Side-chain substitutions in a minibinder against a Battus philenor B1 protein-like target

The target was the B1 protein-like sequence from Battus philenor, possibly a single domain of the protein.

Target sequence: MLYFVVLLSMIAVAYGGTDGRPVVHLPKAVFEVINQAKVDCLKEKGLSDEIGEKFLKLDFTPDAGMKTFSYCLARKTNYCDDDGHFSDSFITLFGDHKSKDEIQKVVDKCNKIKKDTTTNTFFDVMVCFFKDTPVLVLP

Starting minibinder, 90 residues: SEKEHMFKMLDAIKDNEDIFKEPDLERMEKIIISLIDILEDFEDEELEDEKERMIDIFRSVLSKKSAEKMYDLLRIMYNYLEMFEKEVNS

Every structure and every effect on binding described here was predicted by a model, and none was measured.

1. Glu46Gln, in a binder loop, was predicted to be neutral. Glutamate and glutamine both rested against target Met1, suggesting that the charge mattered little there. The starting design remained the incumbent, the best design so far and the basis for the next variant.

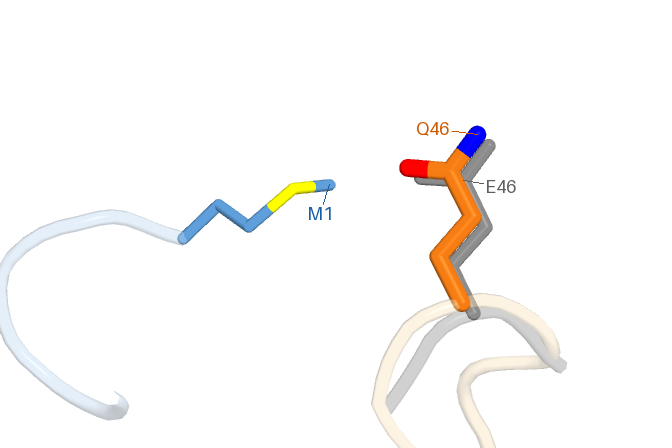
Glu46Gln beside target Met1, with the old side chain gray, the new one orange and the target blue. Each close-up shows one of several predicted models, with close polar atoms joined by dashes; a bond that most other predictions lack is treated as absent in the text.

2. Arg75Phe, in binder helix 4, made the modelled interaction much weaker. Arginine had lain against target His25, whereas the variant could not be placed reliably on the target. A rigid ring may have been a poor replacement for a flexible, charged chain.

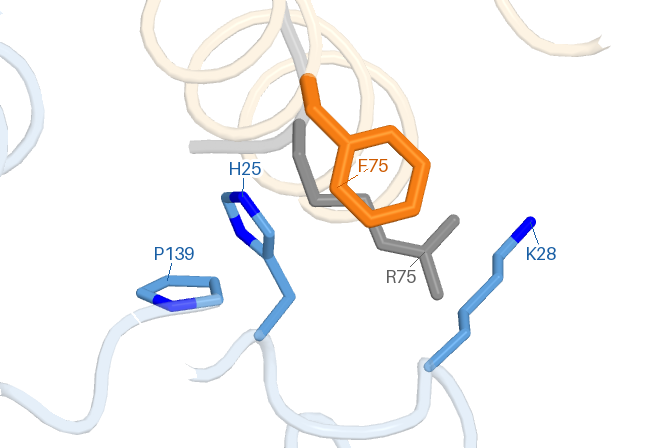
Arg75Phe with target His25, Lys28 and Pro139.

3. Arg75Lys/Met83Phe, both in helix 4, was predicted to boost binding and became the incumbent. Lysine preserved the positive charge and the contact with target His25. Phenylalanine, like methionine, met target Phe31 and Asn35, though it no longer reached Leu56. Elsewhere, binder Leu81 picked up target Leu7, while hydrogen bonds to target Met1 and Tyr3 were lost. Aromatic packing against Phe31 may have helped, but neither substitution was tested alone.

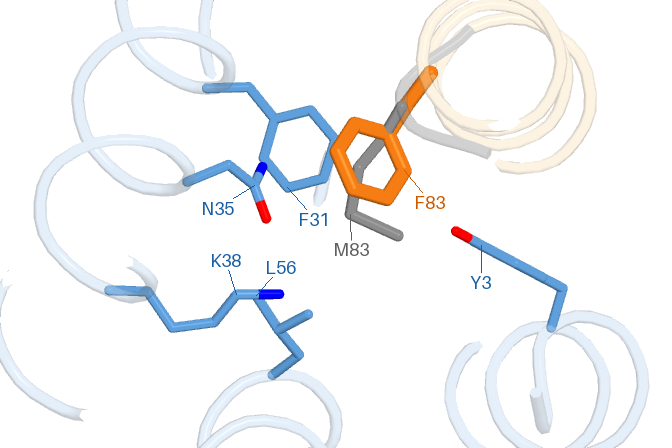
Met83Phe with target Phe31, Asn35 and Leu56.

4. Tyr80Lys, in helix 4, was predicted to be strongly deleterious. The tyrosine had nestled among target Tyr3, Val6, Leu7 and Met10. The model found no dependable arrangement with lysine, probably because a charge had replaced a broad ring in hydrophobic surroundings.

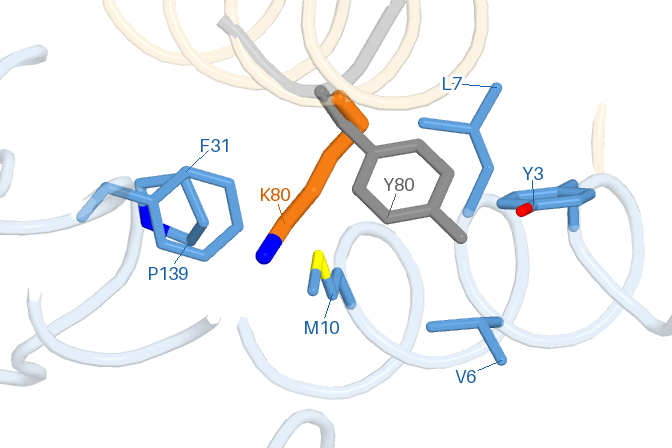
Tyr80Lys, overlaid on the earlier design's pose, with target Tyr3, Val6, Leu7 and Met10.

5. With Lys69Glu, in helix 4, the modelled interaction got weaker. Both residues touched target Tyr15 and hydrogen-bonded to it through their backbone, while target Ile11 exchanged binder Met77 for Met54 as a neighbor. The charge reversal may have been responsible, but the contacts offered no clear explanation.

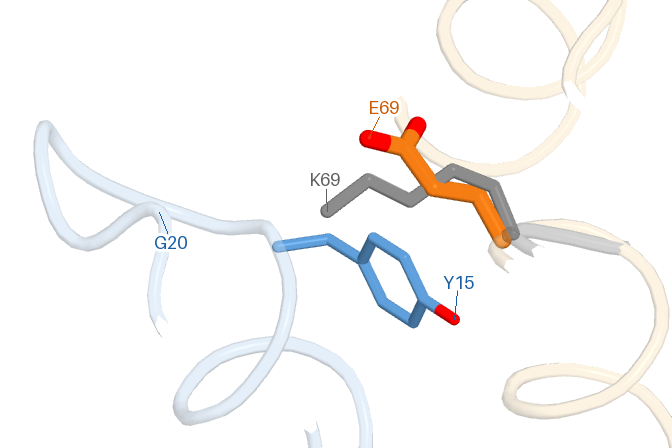
Lys69Glu with target Tyr15 and Gly20.

6. Ile76Trp, also in helix 4, was predicted to diminish binding sharply. Isoleucine had fitted against target Val23 and His25, and with tryptophan the binder's placement became uncertain. The indole was plausibly too large for that space.

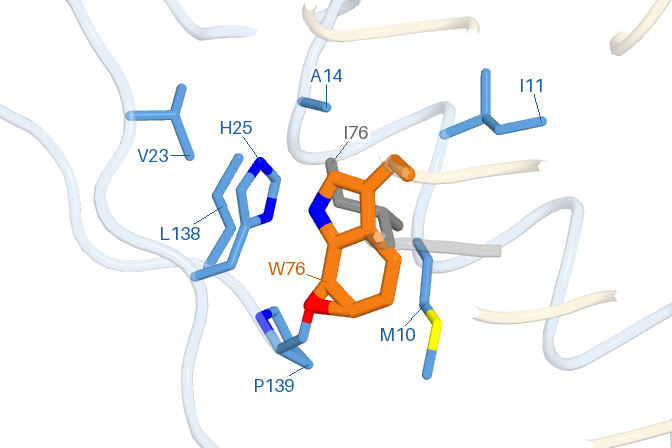
Ile76Trp with target Ile11, Val23, His25 and Leu138.

7. Leu73Glu, a turn earlier in that helix, greatly weakened the modelled interaction. Leucine had covered target Ile11 and Tyr15, with a backbone hydrogen bond to the latter. No trustworthy complex emerged for glutamate, consistent with the cost of burying a carboxylate against nonpolar side chains.

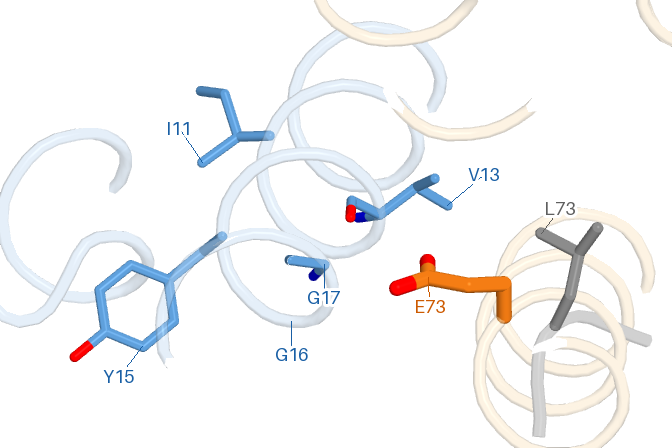
Leu73Glu with target Ile11 and Tyr15.

8. Met54Ile, in helix 3, was predicted to be highly deleterious. Methionine had spanned target Phe4, Leu7 and Leu8, while isoleucine reached only Leu8 and Ile11. Binder Glu50 also lost target Phe4, and binder Ile57 lost target Ala12. Hydrophobicity alone seemed insufficient here: the site apparently suited a long, unbranched chain.

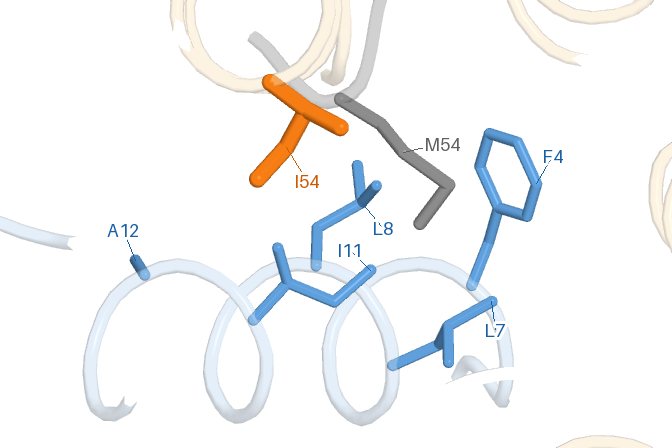
Met54Ile with target Phe4, Leu7, Leu8 and Ile11.

9. Glu68Met, in helix 4, left the modelled interaction far weaker. Glutamate had only grazed target Pro22, yet the variant had no reliable binding orientation. So marginal a contact did not account for so large a loss.

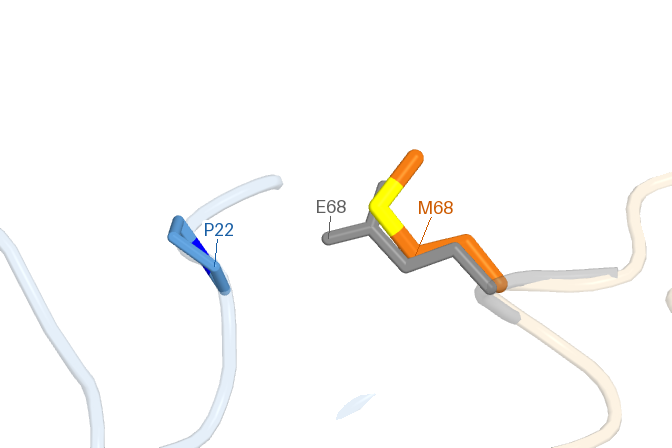
Glu68Met, overlaid on the earlier design's pose, with target Pro22.

10. Glu50Met, in helix 3, was predicted to diminish binding. Methionine kept glutamate's contacts with target Phe4 and Leu8 and added Val5, and binder Glu2 regained target Met1. However, binder Phe42 parted from target Phe4, and binder Leu81 from target Leu7. The local gain may have come at the expense of packing elsewhere.

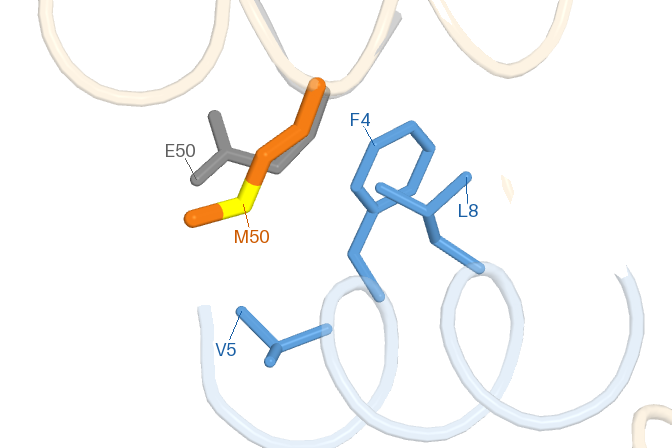
Glu50Met with target Phe4, Val5 and Leu8.

11. With Lys51Phe, in helix 3, the modelled interaction got stronger, and this variant became the incumbent. Lysine had scarcely reached target Phe4, whereas phenylalanine settled against it. Binder Met9 also gained that ring as binder Phe42 lost it, and binder Ile76 gained target Ile11. An aromatic neighbor probably enclosed Phe4 better than a charged one.

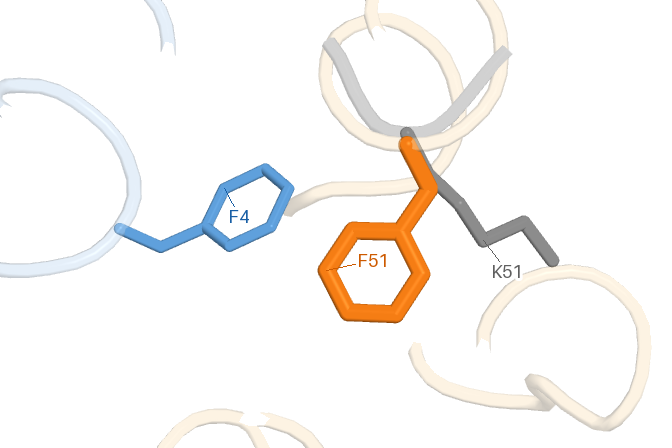
Lys51Phe with target Phe4.

12. Ile57Leu, in helix 3, was predicted to be beneficial and was carried forward into the incumbent. Both isomers contacted target Ile11, Ala12 and Tyr15. Elsewhere, binder His5 replaced Glu2 against target Phe4, binder Met54 gained target Ile11, and binder Ile76 lost target Val23. Leucine branches farther from the backbone and favors helices more, which may have improved the fit.

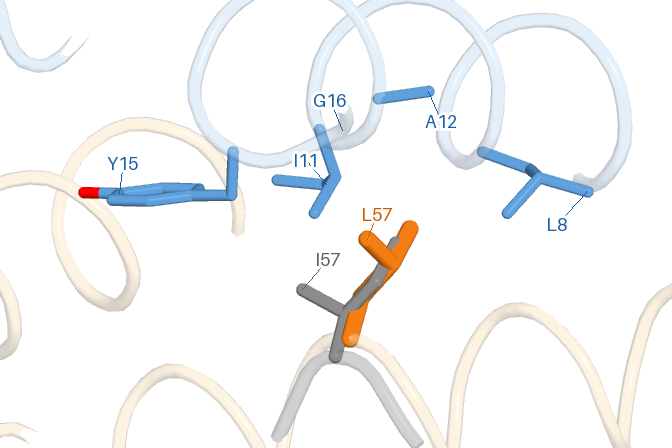
Ile57Leu with target Ile11, Ala12 and Tyr15.

13. Arg53Tyr/Ser60Asn, both in helix 3, left the modelled interaction essentially unchanged, so the incumbent stayed. Tyrosine retained arginine's contact with target Leu8 and added Ala12. Asparagine brushed target Tyr15, where serine had lacked a consistent partner. Binder Ile76 regained target Val23, but binder His5 and Met54 lost target Phe4 and Ile11, respectively, so gains and losses may have cancelled.

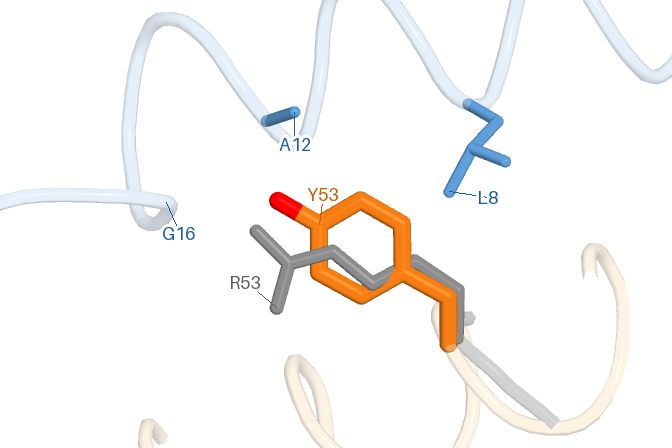
Arg53Tyr with target Leu8 and Ala12.

14. Leu57Ile/Phe83Met, which restored starting residues in helices 3 and 4, was predicted to diminish binding greatly. Isoleucine still met target Ile11, Ala12 and Tyr15, and methionine added target Tyr3 to Phe31 and Asn35. Among other shifts, binder His5, Met54 and Asn79 lost target Phe4, Ile11 and Lys28, respectively. The loss agreed with the preference for leucine in variant 12 and hinted that Phe83 contributed too, without isolating it.

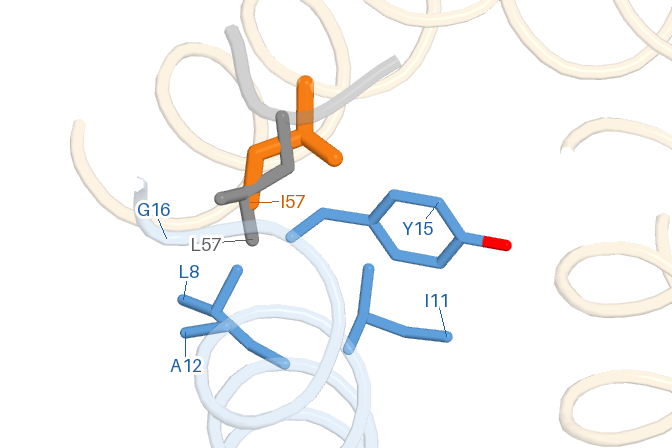
Leu57Ile with target Ile11, Ala12 and Tyr15.

15. Phe51Tyr/Leu81Asn, in helices 3 and 4, was predicted to be severely deleterious. Phenylalanine had contacted target Phe4, and leucine target Leu7, but the variant's position on the target was unresolved. Both substitutions brought polar groups to hydrophobic contacts, and either or both could have caused the loss.

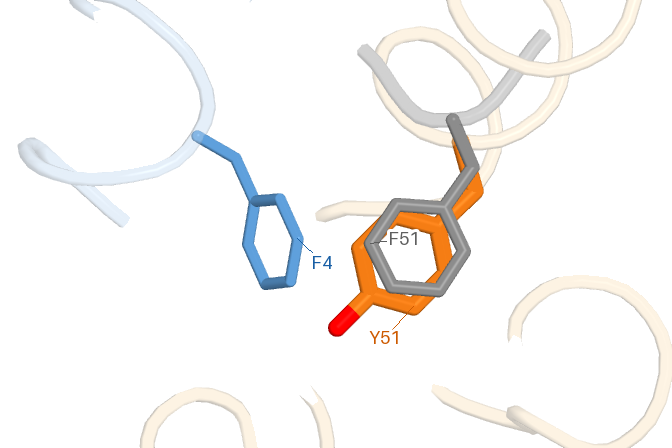
Phe51Tyr with target Phe4.

16. Leu57Asp made the modelled interaction much weaker. Aspartate kept target Ile11 but lost Ala12 and Tyr15, while binder Met9 lost target Phe4 and binder Met54 lost target Ile11. A short, charged side chain presumably could not cover this nonpolar patch, and it may also have destabilized helix 3.

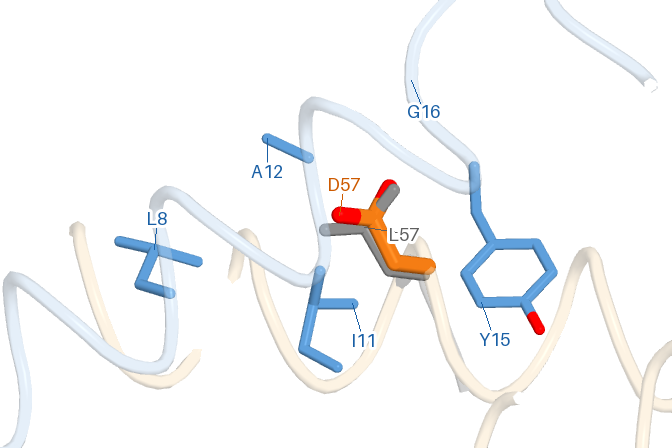
Leu57Asp with target Ile11, Ala12 and Tyr15.

17. Glu50Phe/Met77Phe, in helices 3 and 4, was predicted to diminish binding steeply. Glutamate had lain along target Phe4 and Leu8, and methionine along target Leu7 and Ile11. With both rings present, the model could not settle on a complex. Crowding was a plausible cause, though it could not be assigned to either position.

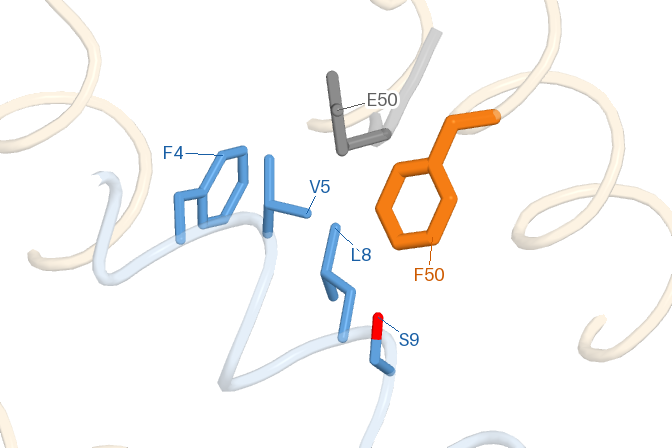
Glu50Phe with target Phe4, Val5 and Leu8.

The best design overall was variant 12, carrying Lys51Phe/Ile57Leu/Arg75Lys/Met83Phe. Its modelled interaction was far stronger than that of the starting design, and its interface was predicted with confidence.

Final sequence: SEKEHMFKMLDAIKDNEDIFKEPDLERMEKIIISLIDILEDFEDEELEDEFERMIDLFRSVLSKKSAEKMYDLLKIMYNYLEFFEKEVNS

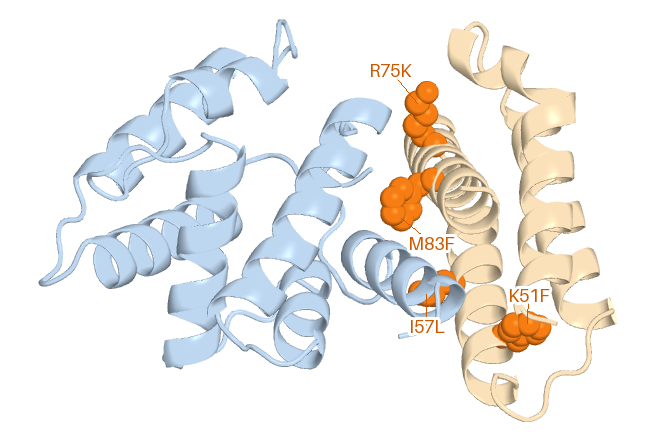
The final complex, with the target pale blue, the binder pale orange and the side chains that differ from the start as orange spheres.

The predictions favored a binder that wrapped the target's hydrophobic N-terminal helix, from Tyr3 to Tyr15, in closely fitting, largely nonpolar side chains. On binder helix 3, that meant phenylalanine at 51 against target Phe4, flexible methionine at 54, and leucine at 57 against target Ile11, Ala12 and Tyr15. On binder helix 4, it meant keeping aliphatic Leu73 and Ile76 and aromatic Tyr80. Binder Met77, Leu81 and Phe83 extended this surface, the last reaching target Phe31, although each was changed only in combination.

Around that core, the predictions favored positive residues at binder positions 69 and 75 and glutamate at 50 and 68. Binder Glu82 and Lys86 formed salt bridges with target Lys28 and Glu32, but were never varied. The changes to avoid were charge at binder positions 57, 73 or 80, large rings at 75 or 76, and branching near the backbone at 54. Added hydrophobicity was not enough in itself: predicted binding appeared to depend on the shape of each side chain and on where it sat.